The target is a CesT family type III secretion system chaperone from Lacisediminimonas.

Target sequence: MSWIEQSIKQFGRSVGISSLAFDGDGALRLGTGSGGTIELHHQHELSPPALLIIVSELVGFNRAARLRAALRLADFRQQAVSPLHVALDGDQLVLATRMDERAFSHPALESVLDQLDRLHLHIAERG

Starting nanobody, numbered sequentially along the chain: QVQLVESGGGLVQPGRSLRLSCAASGYTISLNAMAWYRQAPGKQRELVASIYRFGITDYADSVKGRFTISRDNGKNTVYLQMNSLKPEDTAVYYCNVPGSNYWGQGTQVTVSS

The predicted pose of the binder on its target:
């Protein structure tokens, strides 16, 4: 079992999901209960290999304002999450970052997820 | 159906403490960020404290060092410990799922001598 697989197992235990694992396409997806999602994609083919980490949240009434706020953050770069990728996928605001495989661990994943959540809150406050 | 129910408010003297609770149902707080807001009469609602999935917390400058947000995932409940209360803290306090329309009904905190 690789340290990536061990880290995902530990993460699953921390969120109450046994047997959490990447699927055959290297993807892992969790619903958040508010209509949002957490996704991981293990990008083996990159040099160096990386983990794409995605937090998506439903956007409501002010989606244009939220998108503008999100794009401002991506444009001016925030030091806590780099790189920051922003997209709108239907009714979901997507925030994503990549992590070098060698930096990946259970604590590192939790930290990035909390920072992406912090960015979502920051955007919602401005939208 | 998501429900958030705040409790623990009341009338207290300056310098005293209160602990607010927000019980969630139909929503699992361990996978999500949670926040406390407050609104005084005639003022805009303001973010007081937030707690993220894995324990990062943020506070408004006016409450740093006095208020502490925490949660108990086993009880599906978020708390706001409010120490060294001031008259300026008088407000209705609400818990919220950040970025959503899921709000509790609020609990009144009044700080007066």

All structures and changes in binding were computed, and none was confirmed by measurement.

The first mutant, R53K + D58L, was predicted to bind far more weakly than the starting design. In the nanobody's CDR2, Arg53 had formed salt bridges with the target's Glu57 and Asp117, and Asp58 with the target's Arg118. Lysine kept a positive charge, while leucine gave up a negative one. The mutant could not be placed reliably, and the pairing left each swap's share unclear.

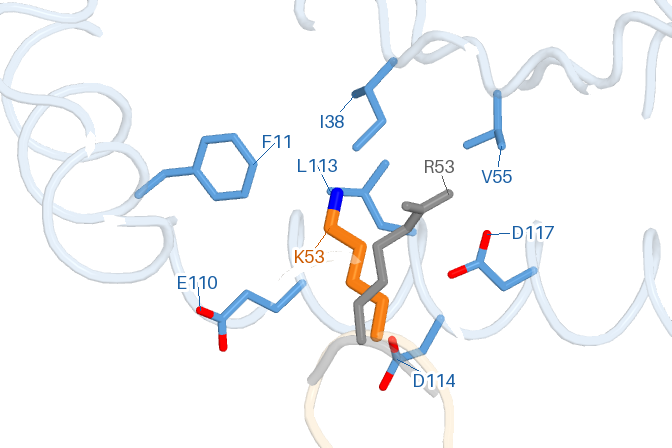
R53K laid onto the earlier pose near the target's Ile38, Asp114 and Asp117, with the old side chain gray, the new one orange and target residues blue. In every panel, a dashed line is a polar contact in that particular model; the description keeps to bonds found in a majority of the models.

With F54I, computed binding went down sharply. Phe54 in CDR2 had nestled against the target's helical residues Phe11, Val15, Glu110, Leu113 and Asp114. No dependable pose emerged with isoleucine, suggesting that a smaller, branched hydrophobe could not stand in for the broad ring.

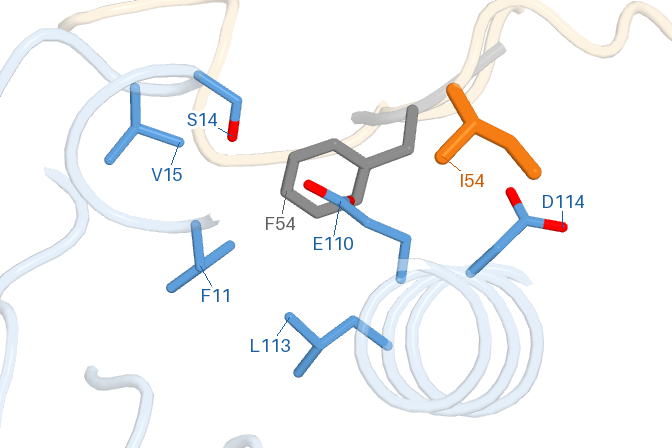
F54I among the target's Phe11, Val15 and Leu113.

G55P, next along the loop, underperformed badly in silico. Gly55 had made a backbone hydrogen bond to the target's Asp114. Proline lacks an amide hydrogen and stiffens the chain, either of which might explain why the model found no convincing complex.

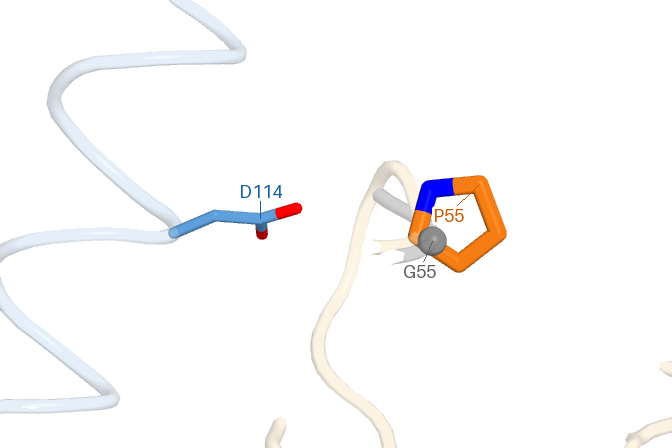
G55P beside the target's Asp114.

D58Y was predicted to diminish binding greatly. Neutral tyrosine could not reproduce Asp58's salt bridge to the target's Arg118, and the mutant's position was uncertain. With no second swap involved, this pointed to the aspartate itself as important.

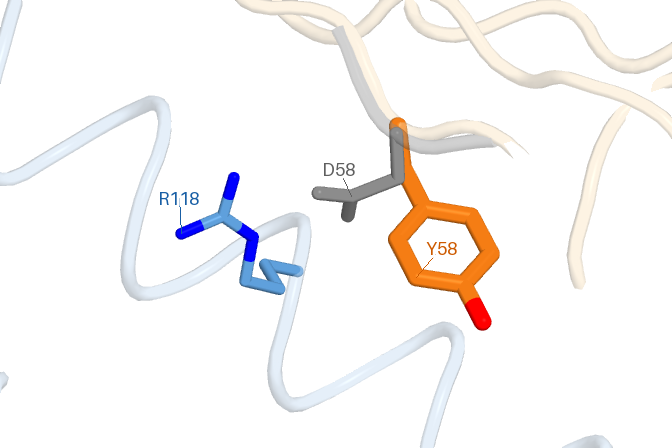
D58Y laid onto the earlier pose near the target's Arg118.

The mutant T57E + D58Q was predicted to bind much worse. The binder's Thr57 had only grazed the target's Arg118, while Asp58 had paired with its charge. No trustworthy pose was found, so moving the acid one position earlier apparently did not make up for removing it from 58.

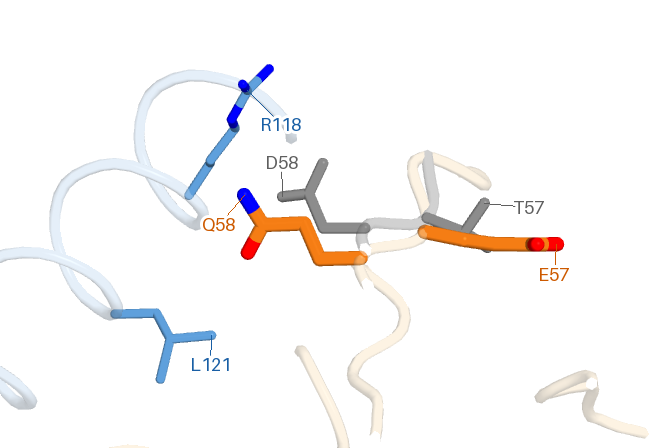
T57E + D58Q near the target's Arg118 and Leu121.

Computed binding also fell steeply with D58K. The swap put a positive charge where aspartate had faced the target's Arg118. Repulsion may have added to the loss of the salt bridge, though the model offered no reliable geometry to check.

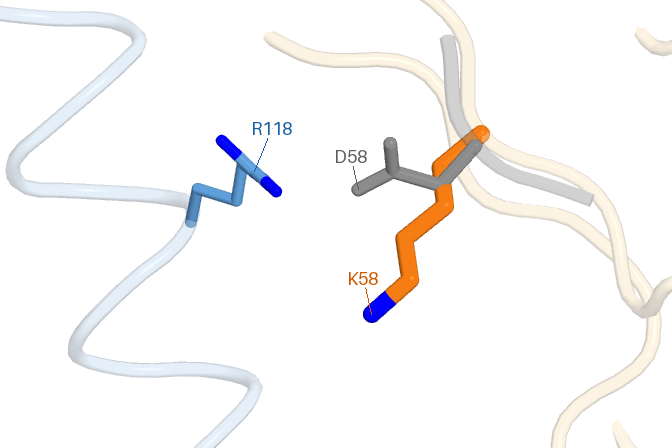
D58K next to the target's Arg118.

I29F outperformed the starting design in silico and became the incumbent. Neither isoleucine nor phenylalanine at this CDR1 position touched the target consistently, but the neighbors gained contacts. The binder's Thr28 formed a backbone-to-backbone hydrogen bond with the target's Thr32, Ser30 bonded to the backbone of the target's Val15, and Leu31 reached that same Thr32. The ring may have helped indirectly by shaping the loop.

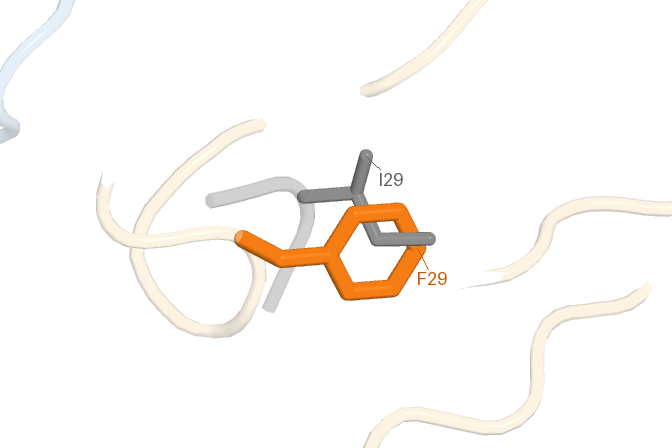
I29F, with no target residue close enough to draw.

Adding Y27L + S30V was predicted to boost binding, and both CDR1 swaps were carried forward. Leu27 rested on the target's loop residue Gly33, as tyrosine had. Val30 lost serine's hydrogen bond to the target's Val15 but stayed against it. A nonpolar partner plausibly suited that valine, although neither swap could be credited alone.

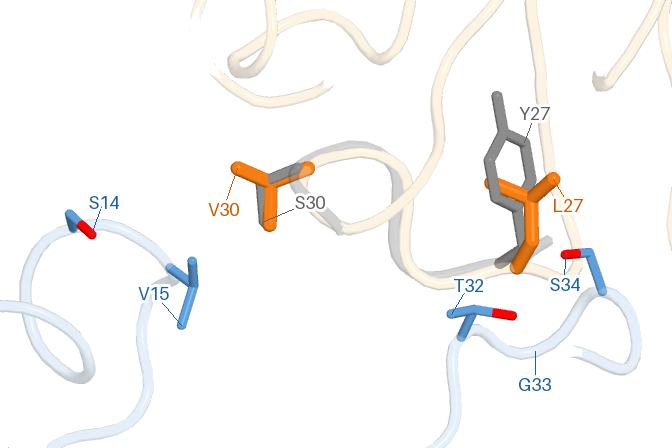
Y27L + S30V near the target's Val15, Thr32 and Gly33.

L27R was predicted to bind far more weakly than the new incumbent. Arginine lost leucine's contact with the target's Gly33. The binder's Thr28 and Gly99 also lost their backbone hydrogen bonds to the target's Thr32 and Arg66, respectively, and its Leu31 left the target's Leu30. The long, charged side chain seemed to unsettle more than its own site.

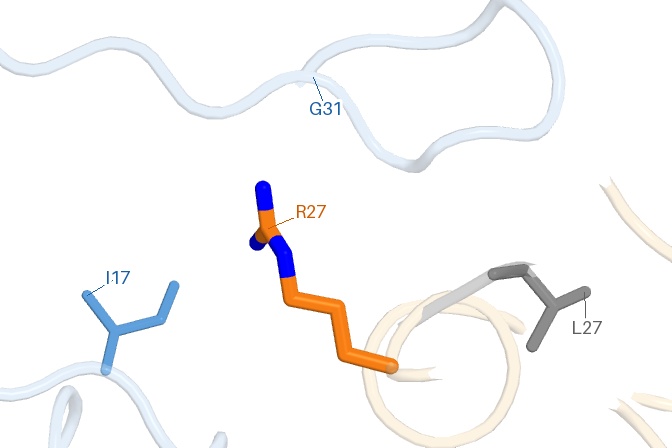
L27R near the target's Ile17 and Gly31, with the old binder laid onto the new pose.

I56W + Y102F left computed binding about the same and was not kept. In CDR2, Ile56 had leaned on the target's Asp114, whereas tryptophan also made a backbone hydrogen bond to it and reached Gln115 and Arg118. In CDR3, Phe102 touched the target's Ser34 just as tyrosine had. The extra contact brought no evident net benefit.

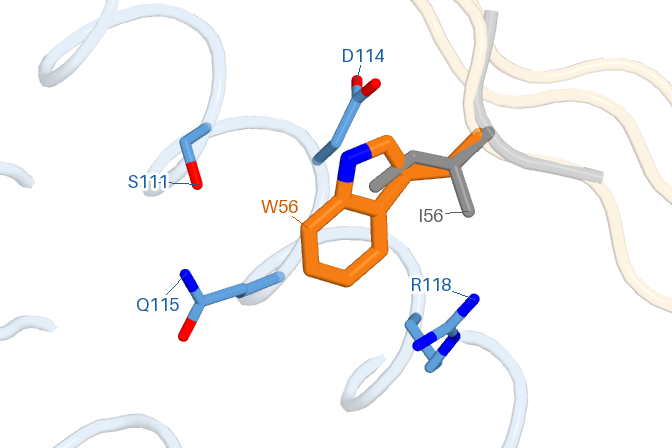
I56W beside the target's Asp114, Gln115 and Arg118.

D58Y, now on the incumbent with the altered CDR1, underperformed by a wide margin in silico. Tyrosine made no lasting target contact in place of the Arg118 salt bridge. The binder's framework Tyr37 also lost its hold on the target's Glu125, and Arg53 its backbone hydrogen bond to the target's Asp114. Asp58 thus appeared to steady the surrounding interface.

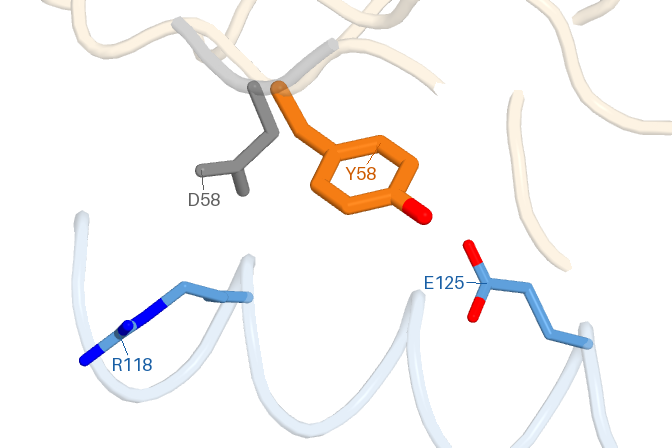
D58Y with the target's Arg118 and Glu125.

A33K made no appreciable difference to predicted binding, so the incumbent stayed. Ala33 in CDR1 had scarcely reached the target's Asp117. Lysine formed salt bridges with the target's Glu57 and Asp117 and lay against Leu121. The cost of stripping water from these charges may have offset the new attraction.

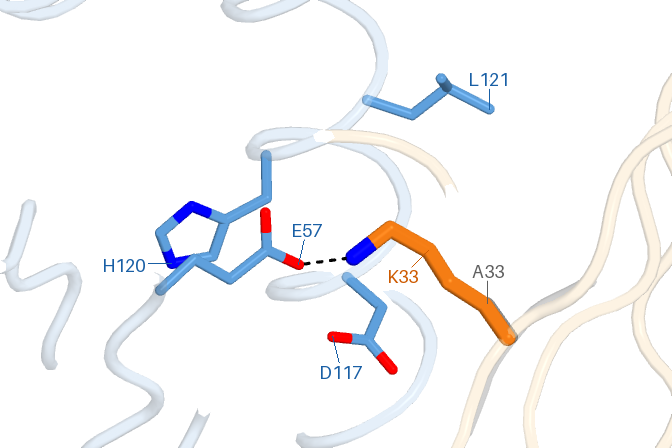
A33K near the target's Glu57, Asp117 and Leu121.

L27D was predicted to bind much worse. As with arginine, the contact with the target's Gly33 vanished, along with the bond from the binder's Thr28 to the target's Thr32 and the contact between its Leu31 and the target's Leu30. Similar losses from opposite charges suggested that this position preferred an uncharged, hydrophobic side chain.

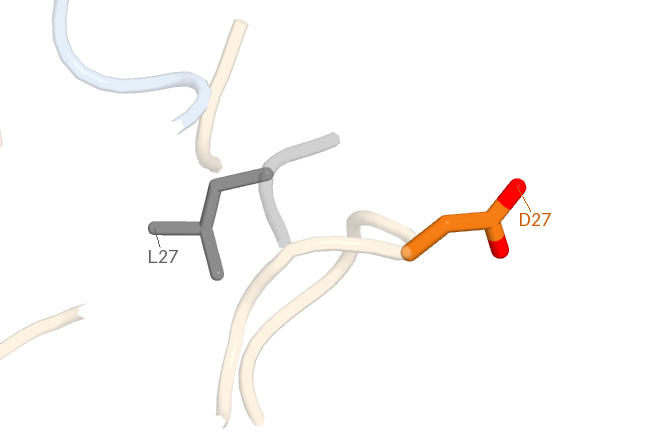
L27D with the old binder laid onto the new pose and no target residue close enough to draw.

Computed binding dropped heavily for V30D + F54P. The binder's Val30 and Phe54 had both touched the target's Val15, and Phe54 had also made a backbone hydrogen bond to Asp114. One swap brought charge to a nonpolar contact, and the other removed both a ring and an amide hydrogen. Either could have left the mutant without a credible pose.

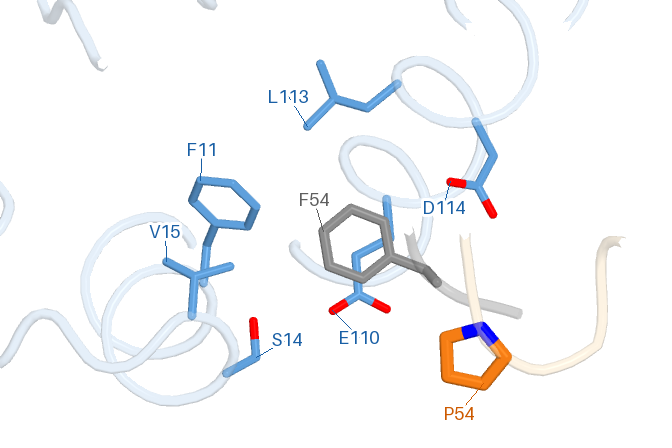
F54P laid onto the earlier pose among the target's Phe11, Val15, Leu113 and Asp114.

R53K on its own was predicted to bind more tightly and became the incumbent. Lysine preserved what arginine had been doing in the preceding design: contact with the target's strand residue Ile38, a backbone hydrogen bond to Asp114 and a salt bridge with Asp117. These contacts did not explain the gain. The result did suggest that D58L had been the liability in the first mutant.

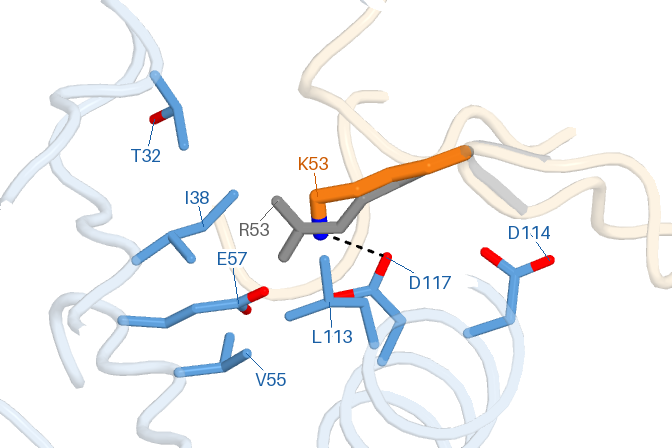
R53K with the target's Ile38, Glu57, Asp114 and Asp117.

In this Lys53 background, D58Y was again predicted to diminish binding severely. The acid that paired with the target's Arg118 was gone, and the model could not settle on a pose. Gains elsewhere had evidently not made Asp58 dispensable.

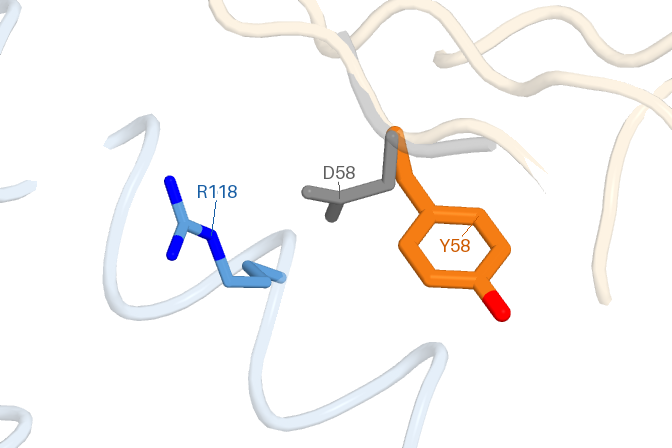
D58Y facing the target's Arg118.

I56D performed on a par with the incumbent in silico and was set aside. Aspartate kept isoleucine's backbone hydrogen bond to the target's Asp114 and added a salt bridge with Arg118. It also brought a negative charge close to Asp114, so attraction and repulsion may have canceled.

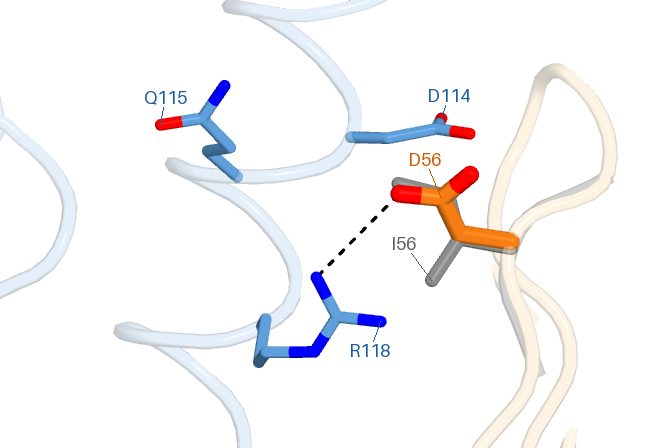
I56D near the target's Asp114, Gln115 and Arg118.

With I56W alone, computed binding was essentially unchanged, and isoleucine stayed. Tryptophan retained the backbone bond to the target's Asp114 and again spread onto Gln115 and Arg118. Such tolerance of very different side chains suggested that position 56 contributed mainly through its backbone.

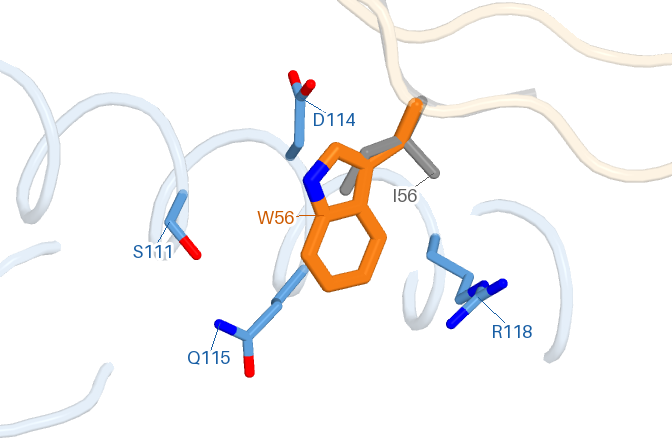
I56W alongside the target's Asp114, Gln115 and Arg118.

L31V was predicted to bind far worse. The binder's Leu31 in CDR1 had touched the target's Val15, Leu30 and Thr32. The shorter valine still met Val15 and Thr32 but no longer reached Leu30 on the strand, so leucine's length probably mattered.

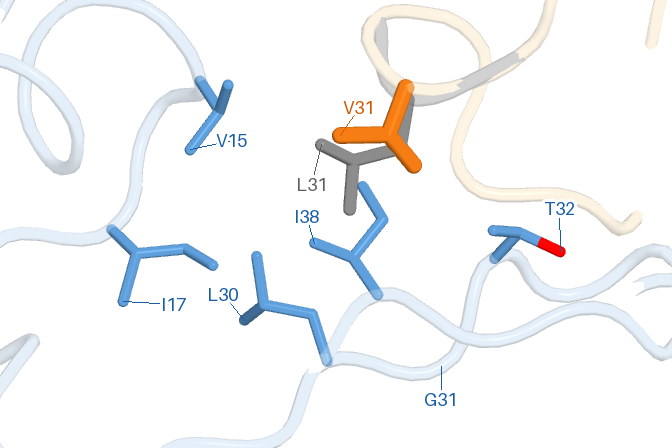
L31V among the target's Val15, Leu30 and Thr32.

The best design overall carried Y27L + I29F + S30V + R53K. It was predicted to bind far better than the starting nanobody, with a confidently modelled interface.

Final sequence: QVQLVESGGGLVQPGRSLRLSCAASGLTFVLNAMAWYRQAPGKQRELVASIYKFGITDYADSVKGRFTISRDNGKNTVYLQMNSLKPEDTAVYYCNVPGSNYWGQGTQVTVSS

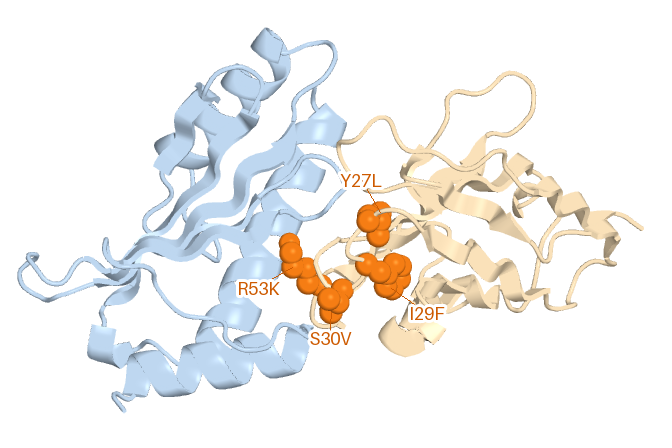
The final complex, with the target pale blue, the binder pale orange and the side chains that differ from the start as orange spheres.

Against this target, the predictions favored a CDR2 anchored on the helix bearing Asp114, Asp117 and Arg118. The binder needed aspartate at 58 to pair with the target's Arg118, and phenylalanine at 54 to cover its Phe11, Val15 and Leu113. Position 53 faced the target's Asp117 and did better with lysine than with arginine. The backbone from 53 to 56, including Gly55, hydrogen-bonded to the target's Asp114. The binder's Tyr52 and Tyr37 also met this helix but were never varied.

In CDR1, the predictions favored hydrophobic side chains: leucine at 27 against the target's Gly33, together with valine at 30 against its Val15; phenylalanine at 29, probably to support the loop; and leucine at 31 to reach the target's Leu30. They argued against charge at 27, shortening 31, replacing the ring at 54, proline at 55 and losing the acid at 58. Extra salt bridges from 33 or 56, or more bulk at 56, were tolerated but brought no predicted gain.